Designing a minibinder against a type 11 methyltransferase

The target is methyltransferase type 11 from the Parcubacteria group.

Target sequence: MNIYNNIKLANFNYDSYWQGRDFKIRNKLFEREVIFSDWIKDRSKVLDVAVGNSYLPVYLKEKKGCEVVVYDLVPKVIDEYKKHGITAEAKSIYDTAKETNIKYDYIVMSEILEHLPTPEDTIVQISKLTDYLVISIPNSAFYRFRLQLLFGRFFKQWVHHPSEHLRFWSHTDFLDWFSSLDLEVLKTEASNGLDIGPLKLFKYFPNLFGHQMCYLVKRK

Starting binder sequence: HPLSKIADFDSPEDFAKAFIEFVKAGGLNGIMSEEDSEILANWLQERLDAAVEEDDDDEKDLLALLMAMMLAEAEENGDPEAFRKFVEARQ

Computed backbone of the complex, before any changes:
């Protein structure tokens, strides 16, 4: 299948992408977001950076009593979260990295670091604003991606445009990357991985069978 | 390397049979419970039997490759000699 048939390759822009389309917050948690919600303690102060259309902020506010702030650059996103009584601000992940006066219990960065060409300084600065980072990335060592590459096809991780993903990690490489930045991984879970009925293979072989990897992280 | 694990056998099917027997014999007990090992072994056996019945060489090759990848990760986190010793003991 030609993965380029349904996209416009030139001049992709998220603001122009949402023009003429309805933005809507999702009505349930993705598997990775269930994992995040299990890790985030009730009544915590939480920031979700580049929130997109995630249901997690609504769930945390309504079901866990959390004080939730969301950041996104898209005005339609900001407006929609405000309708749910959630503090929403037009800030990028880079704006977040420049903040110095704010402290959270948790900062969520779901599926965002792979979009940054040089995320190292950004994550280190953001780690200073919180007790814990809650992070997810796609695992480039997932067995389906290995098979695609073995047969000469580069795997698709992007949703709207191939330029979205600039960094690629396996789960194993990402652990090494955290260690190189003096960040400690406290918990790891795979999501959207291969399972066989009650057997979740990604629990035993996360680098092979984990599709998206989730991490609870703190400064060392 | 996963491909080198397969190359030591006469065929990908022969490797796959050996790996399934290894799992059934408790070869992965250092990583997973006996119950989970049985579920995995049964699933792999069903997939292999279906590929053999259909004479589907592509599916046999893909299954063997998947099993070799599992073996390589298990050896990284456990005894790198366990599978080889198991195979040798059965000759």
């Amino acid at each position: 299948m030609n993965i380029y048939n349904n996209i416009k390759l030139a001049n992709f822009n998220y603001d122009s992408y949402w023009q003429g389309r309805d933005f809507k917050i999702r009505n349930k948690l993705f598997e990775r977001e269930v994992i995040f919600s299990d890790w985030i303690k009730d009544r915590s102060k939480v920031l979700d950076v580049a929130v997109g259309n995630s249901y997690l902020p609504v769930y945390l506010k309504e079901k866990k009593g959390c004080e939730v702030v969301v950041y996104d650059l898209v005005p339609k996103v900001i407006d929609e979260y405000k309708k749910h009584g959630i503090t929403a601000e037009a800030k990028s992940i880079y704006d977040t990295a420049k903040e110095t006066n704010i402290k959270y219990d948790y900062i969520v960065m779901s599926e965002i670091l792979e979009h940054l060409p040089t995320p190292e300084d950004t994550i280190v600065q953001i780690s200073k604003l919180t007790d814990y980072l809650v992070i997810s990335i796609p695992n480039s060592a997932f067995y389906r991606f290995r098979l695609q590459l073995l047969f000469g096809r580069f795997f698709k991780q992007w949703v709207h445009h191939p330029s979205e993903h600039l960094r690629f990690w396996s789960h194993t490489d990402f652990l090494d990357w955290f260690s190189s930045l003096d960040l400690e991984v406290l918990k790891t879970e795979a999501s959207n991985g291969l399972d066989i009925g009650p057997l979740k293979l990604f629990k035993y072989f996360p680098n092979l069978f984990g599709h998206q990897m989730c991490y609870l992280v703190k400064r060392k | 390397h996963p491909l080198s694990k397969i190359a030591d056998f006469d065929s990908p099917e022969d490797f796959a049979k050996a790996f399934i027997e290894f799992v059934k014999a408790g070869g992965l007990n250092g990583i997973m419970s006996e119950e989970d090992s049985e579920i995995l072994a049964n699933w792999l056996q069903e997939r292999l039997d279906a590929a053999v019945e259909e004479d589907d060489d592509d599916e046999k090759d893909l299954l063997a490759l998947l099993m070799a990848m599992m073996l390589a990760e298990a050896e990284e986190n456990g005894d790198p000699e366990a599978f080889r010793k198991f195979v040798e003991a059965r000759q």

All structures and binding changes here are computed predictions, not laboratory measurements.

We begin with Ile39→Tyr, Trp43→Phe, Leu62→Asp and Met69→Ile in the binder. Predicted binding moves sharply downward from the starting design, which stays our reference. Originally, Ile39 rests on target Leu199, Trp43 on target Ile196, and Met69 on target Arg146 and Leu208, while Leu62 grazes target Leu147. The variant cannot be placed reliably on the target, so we have no new contacts to explain the drop.

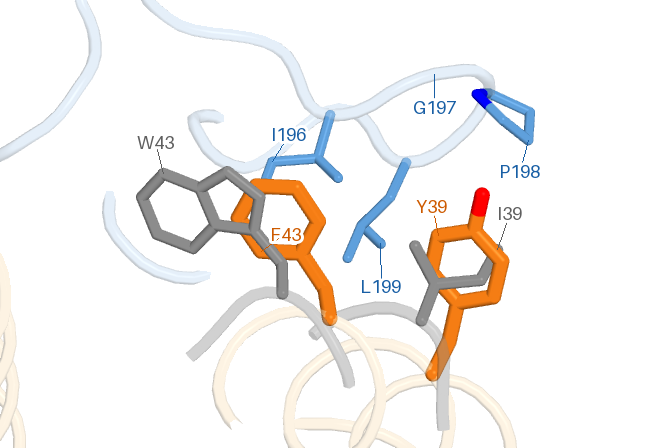
Binder Ile39→Tyr and Trp43→Phe, old side chains gray and new ones orange, with target Ile196, Pro198 and Leu199 in blue. Only one of the repeated predictions is pictured each time, with dashes for its possible hydrogen bonds; the text goes by what most predictions agree on, which may be fewer bonds.

Bearing Ile31→Leu and Met69→Trp, the binder is predicted to bind much more strongly. Residue 31 only brushes target Tyr204 either way. Trp69, in helix 5, keeps methionine's contacts with target Arg146 and Leu208 and also reaches Tyr143 and Leu147, while binder Met32 picks up target Phe205. The broad indole ring plausibly covers more of this largely nonpolar patch, though the changes are not tested separately. We carry both forward.

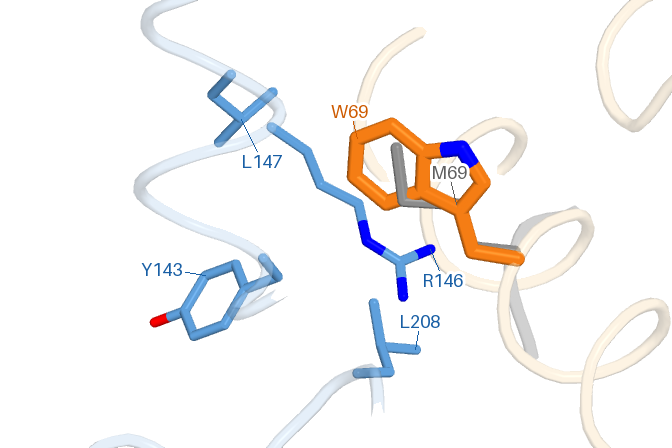
Binder Met69→Trp with target Tyr143, Arg146, Leu147 and Leu208.

Engineered into this new reference, Asn29→Ser and Trp69→Leu greatly loosen modelled binding. Residue 29 has no lasting contact in either form. Leu69 holds target Leu208 but lets go of Tyr143, Arg146 and Leu147, suggesting that this position needs reach as well as hydrophobicity.

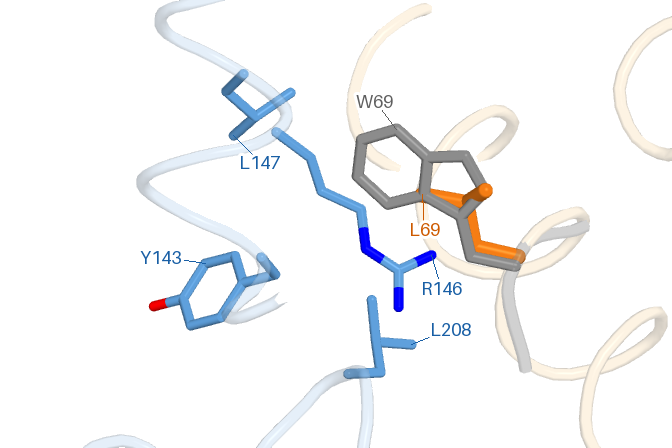
Binder Trp69→Leu with target Tyr143, Arg146, Leu147 and Leu208.

The variant with Leu31→Met and Leu66→Gln performs worse than the reference in the prediction. Met31 settles against target Tyr204 and Phe205, although binder Met32 loses that phenylalanine. Leu66 sits against target Tyr143, whereas Gln66 only skims it and Leu208. A polar amide may be a poor replacement for that nonpolar contact.

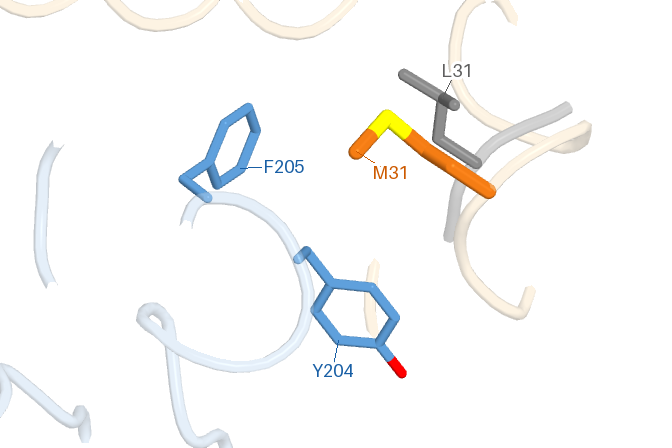
Binder Leu31→Met beside target Tyr204 and Phe205.

Asp36→Glu with Leu66→Ala is expected to leave the binder less able to bind. Glu36 reproduces aspartate's contacts with target Leu199 and Tyr204, including the hydrogen bond to the tyrosine. The short Ala66 loses target Tyr143 and merely grazes Leu208, making it the likelier cause.

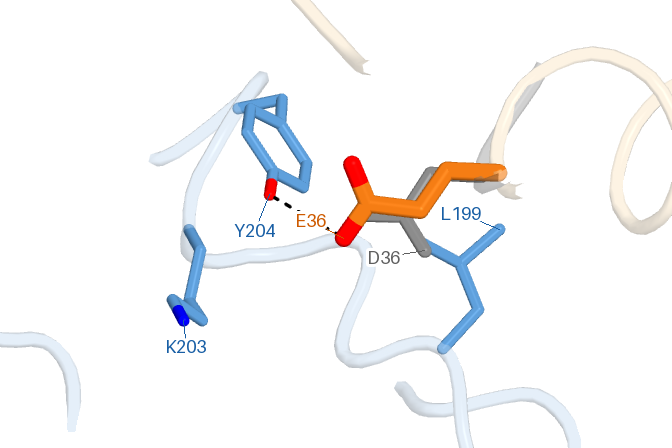
Binder Asp36→Glu with target Leu199, Lys203 and Tyr204.

With Ser33→Pro, Leu62→Ile and Asn77→Gln, predicted affinity increases. In a binder loop, Pro33 lies against target Tyr204, which serine hardly reaches; proline rings often pair well with aromatic faces. Ile62 keeps leucine's contact with target Leu147, and the longer Gln77 gains a hydrogen bond to the backbone of target Tyr204. Either gain could contribute, even as binder Trp69 loses target Tyr143. This variant becomes the reference.

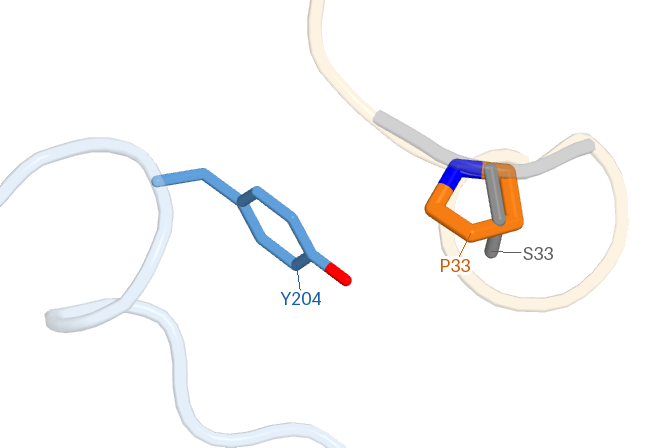
Binder Ser33→Pro beside target Tyr204.

After Pro33→Ala and Trp69→His, computed binding moves steeply downward. Ala33 retains little contact with target Tyr204. His69 hydrogen-bonds to target Arg146 and keeps Leu208, but loses Leu147. Apparently the new polar bond cannot make up for the packing given up at these positions.

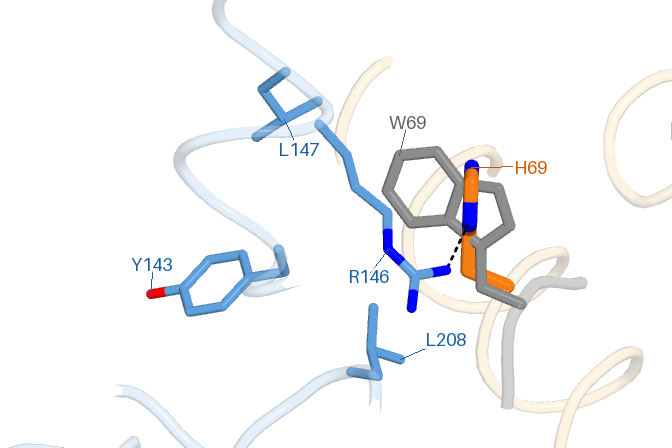
Binder Trp69→His with target Tyr143, Arg146, Leu147 and Leu208.

Carrying Leu28→Phe, Trp43→Tyr, Leu65→Ile and Glu73→Met, the binder is predicted to bind less strongly. Phe28 makes fuller contact with target Phe205, and residues 43 and 65 keep their partners. Glu73, in helix 5, hydrogen-bonds to the target backbone at Asn207 and Leu208; methionine packs there without those bonds. Binder Gln77 loses its backbone bond too, so lost polar anchoring may outweigh the added packing.

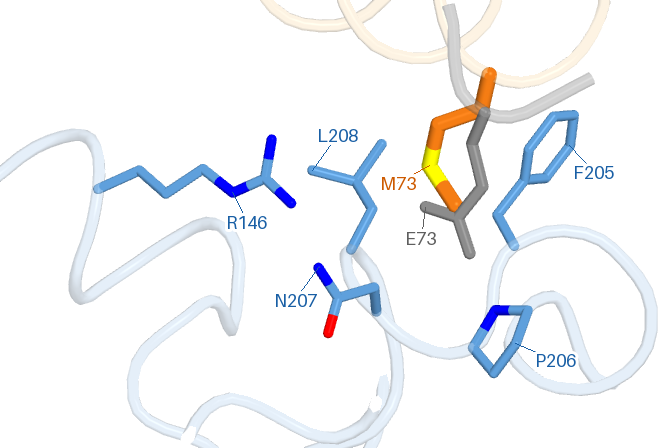
Binder Glu73→Met with target Phe205, Asn207 and Leu208.

Introduced into the reference, Pro33→Gly, Ile39→Thr and Leu40→His loosen predicted binding severely. Gly33 leaves target Tyr204. In helix 4, Ile39 lies against target Ile196 and Leu199, while threonine only brushes the latter. His40 presses on target Leu199, Leu201 and Tyr204, where leucine's contacts are light, but polar side chains probably suit this greasy surface poorly.

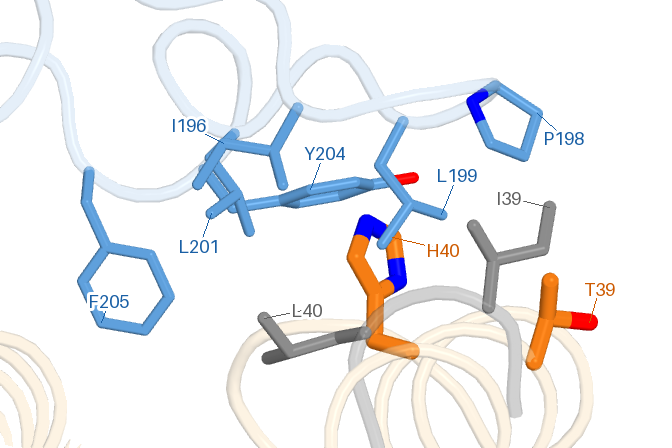
Binder Leu40→His and Ile39→Thr with target Ile196, Leu199, Leu201 and Tyr204.

The variant combining Leu31→Ile, Trp43→Phe, Trp69→Ile and Glu73→Met is computed to perform far worse than the reference. No dependable bound arrangement emerges. We can only suspect the cost of removing both tryptophan rings along with the carboxylate that bonds to the target backbone.

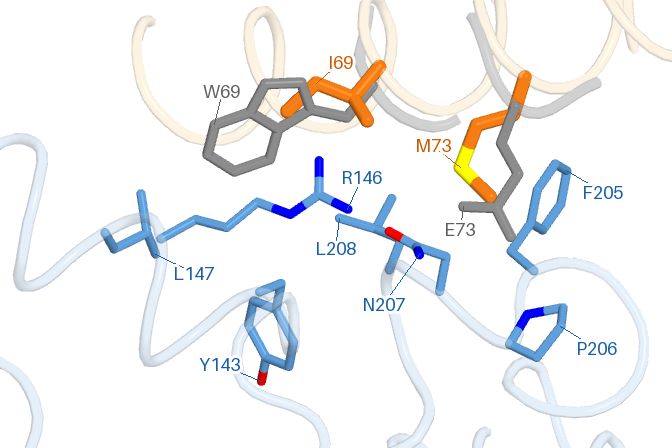
Binder Glu73→Met and Trp69→Ile with target Arg146, Leu147, Asn207 and Leu208.

Leu31→Val, Leu40→Met, Trp43→Met and Glu73→Gln are expected to leave the binder far less able to bind. Val31 keeps target Phe205 but loses Tyr204, while Met40 meets target Leu201 and Met43 retains target Ile196. Gln73 bonds to the target backbone at Tyr204 instead of Asn207 and Leu208, and binder Gln77 loses its own bond there. Several losses may be adding up.

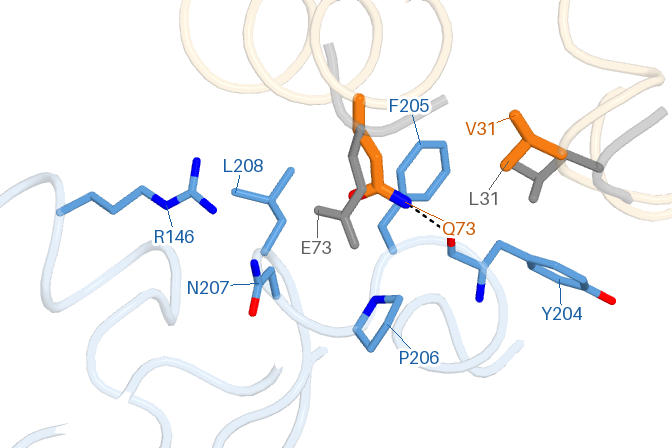
Binder Glu73→Gln and Leu31→Val with target Tyr204, Phe205, Asn207 and Leu208.

Given Pro33→Leu, Leu65→Gln, Trp69→Ile and Glu73→Leu, affinity is predicted to decrease greatly. These changes remove the proline against target Tyr204, the indole against target Arg146 and Leu147, and glutamate's hydrogen-bonding group. The resulting complex is too uncertain to tell us which matters most.

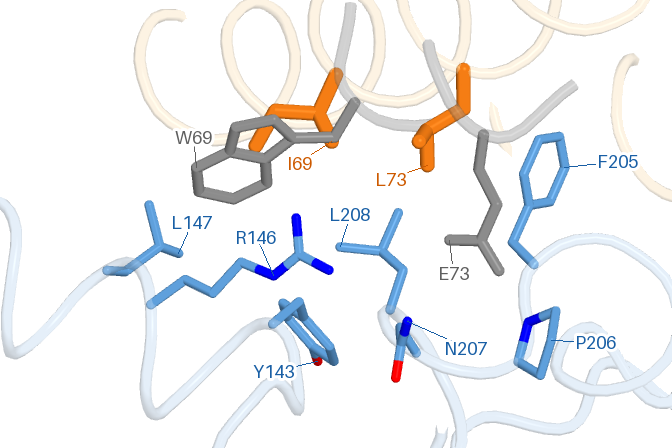
Binder Glu73→Leu and Trp69→Ile with target Arg146, Leu147, Asn207 and Leu208.

Following Asn29→Glu, Leu31→Ile and Trp69→Val, modelled binding falls far below the reference. Residue 29 stays out of the interface, and Ile31 loses target Phe205. The small Val69 reaches only target Leu208, and binder Glu73 loses its hold on target Asn207. Shrinking residue 69 may therefore unsettle its neighbour along the helix.

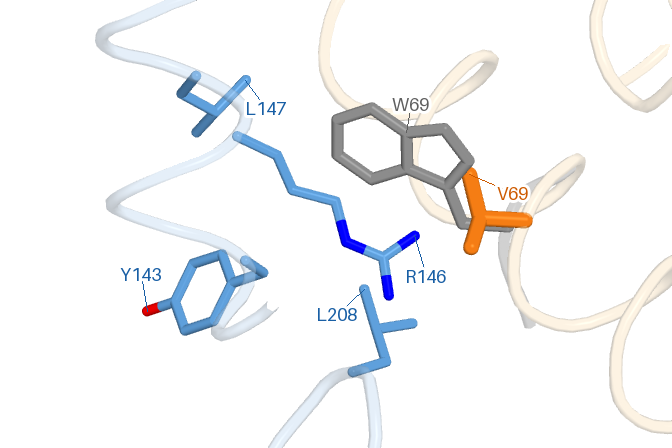
Binder Trp69→Val with target Tyr143, Arg146, Leu147 and Leu208.

Bearing Met32→Ile and Leu40→Phe, the binder is predicted to bind much less strongly. Ile32 keeps target Tyr204 and Phe205, and Phe40 makes firmer contact than leucine with target Leu201 and Phe205. Elsewhere, however, Leu31 loses target Tyr204, Ile39 loses target Ile196, and Glu73 loses its bond to target Asn207. Perhaps the bulkier ring or the branched isoleucine shifts the overall fit.

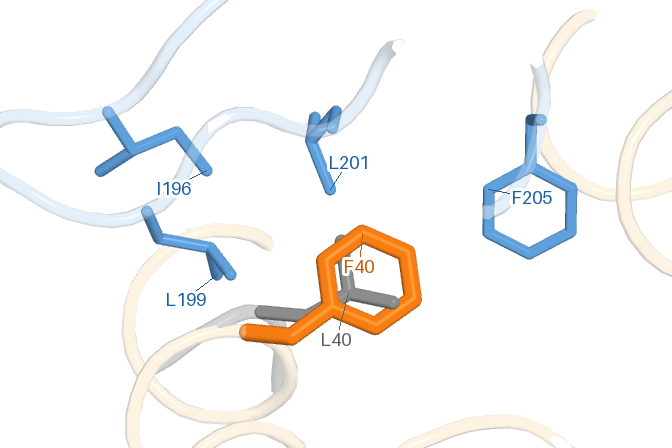
Binder Leu40→Phe with target Ile196, Leu199, Leu201 and Phe205.

Built into the reference, Leu31→Met, Met32→Leu and Glu73→Met loosen computed binding. Met31 loses target Tyr204, while Leu32 preserves methionine's contacts. Met73 again lacks glutamate's bonds to the target backbone, and binder Gln77 again loses its own, supporting the idea that packing alone is insufficient here.

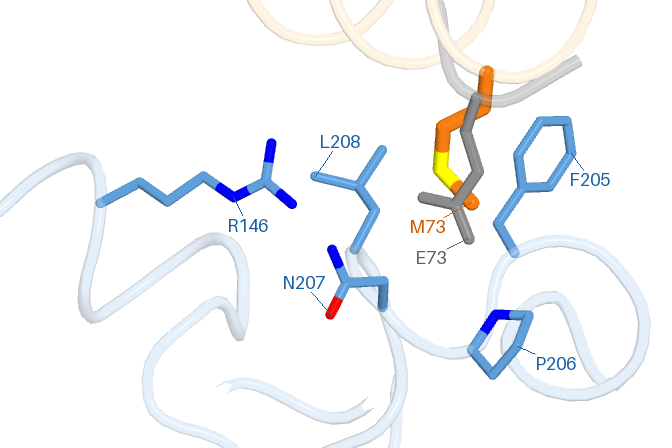
Binder Glu73→Met with target Phe205, Pro206, Asn207 and Leu208.

The variant with Asp36→Ser, Leu40→Met, Leu65→Phe and Glu73→Arg is predicted to perform about on par with the reference. Ser36 gives up the hydrogen bond to target Tyr204. Meanwhile, Met40 fits against target Ile196, Leu201 and Phe205, and Phe65 against target Leu150. Arg73 trades glutamate's bonds for one to the backbone of target Tyr204, and lies along Phe205 and Pro206. Gains and losses seem to cancel, and we keep the reference.

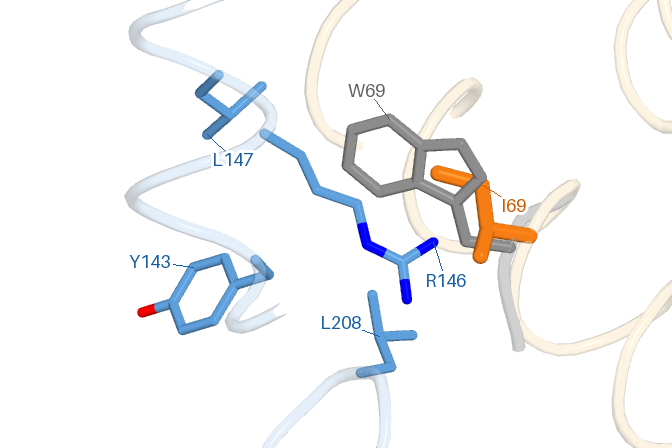
Binder Trp69→Ile with target Tyr143, Arg146, Leu147 and Leu208.

Stepping back to the variant tested just before that one, on the same reference, Ile6→Leu, Leu31→Ile and Trp69→Ile are expected to leave the binder far less able to bind. Residue 6 makes no lasting contact, and Ile31 loses target Phe205. Ile69 keeps only target Leu208, and binder Glu73 loses target Asn207. As with leucine and valine, an aliphatic side chain seems unable to replace the indole.

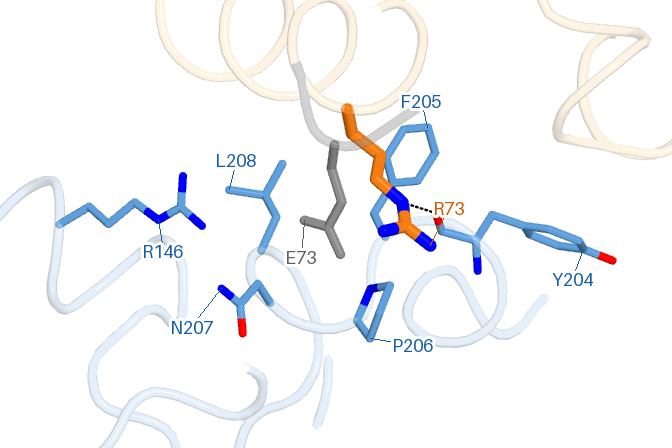
Binder Glu73→Arg with target Tyr204, Phe205 and Pro206.

With Ala25→Asn, Gly30→Glu, Asp61→Phe and Lys85→Arg, predicted affinity increases. Only Phe61 reaches the target, lightly touching its Leu150, while binder Gln77 trades its backbone bond for contact with target Pro206. Replacing a charge near a leucine may help, but the contacts do not clearly explain the gain. We keep all four changes.

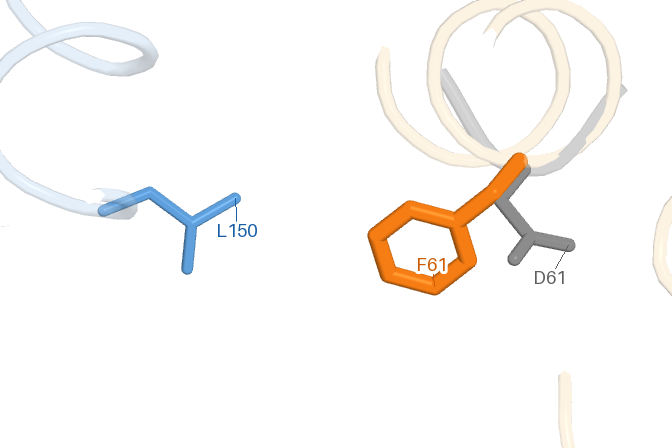
Binder Asp61→Phe beside target Leu150.

This variant is the best overall, predicted to bind far better than the start. It combines those four changes with Ile31→Leu, Ser33→Pro, Leu62→Ile, Met69→Trp and Asn77→Gln.

Final binder sequence: HPLSKIADFDSPEDFAKAFIEFVKNGGLNELMPEEDSEILANWLQERLDAAVEEDDDDEKFILALLMAWMLAEAEEQGDPEAFRRFVEARQ

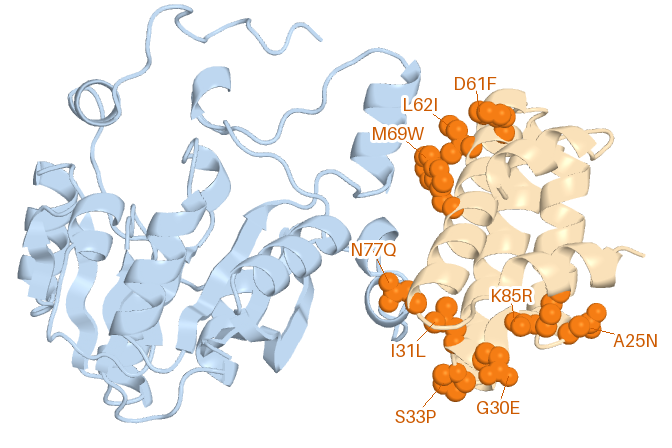
The final complex, target pale blue and binder pale orange, with side chains that differ from the start as orange spheres.

So what does this target want? The predictions favor a broad nonpolar face with a few well-placed hydrogen bonds. On binder helix 5, they favor tryptophan at 69 against target Arg146, Leu147 and Leu208, supported by nonpolar residues at 62, 66 and 70. Glutamate at 73 anchors to the target backbone at Asn207 and Leu208, although arginine is tolerated alongside other changes.

Around target Tyr204 and Phe205, they favor binder Leu31, Met32 and Pro33, with Asp36 bonding to the tyrosine. Binder Ile39, Leu40 and Trp43 cover the target's hydrophobic stretch from Leu194 to Leu201. Because the changes come in groups, the cautions are inferences: avoid smaller residues at binder position 69, nonpolar ones at 73, small or polar ones at 39 and 66, and rings at 40.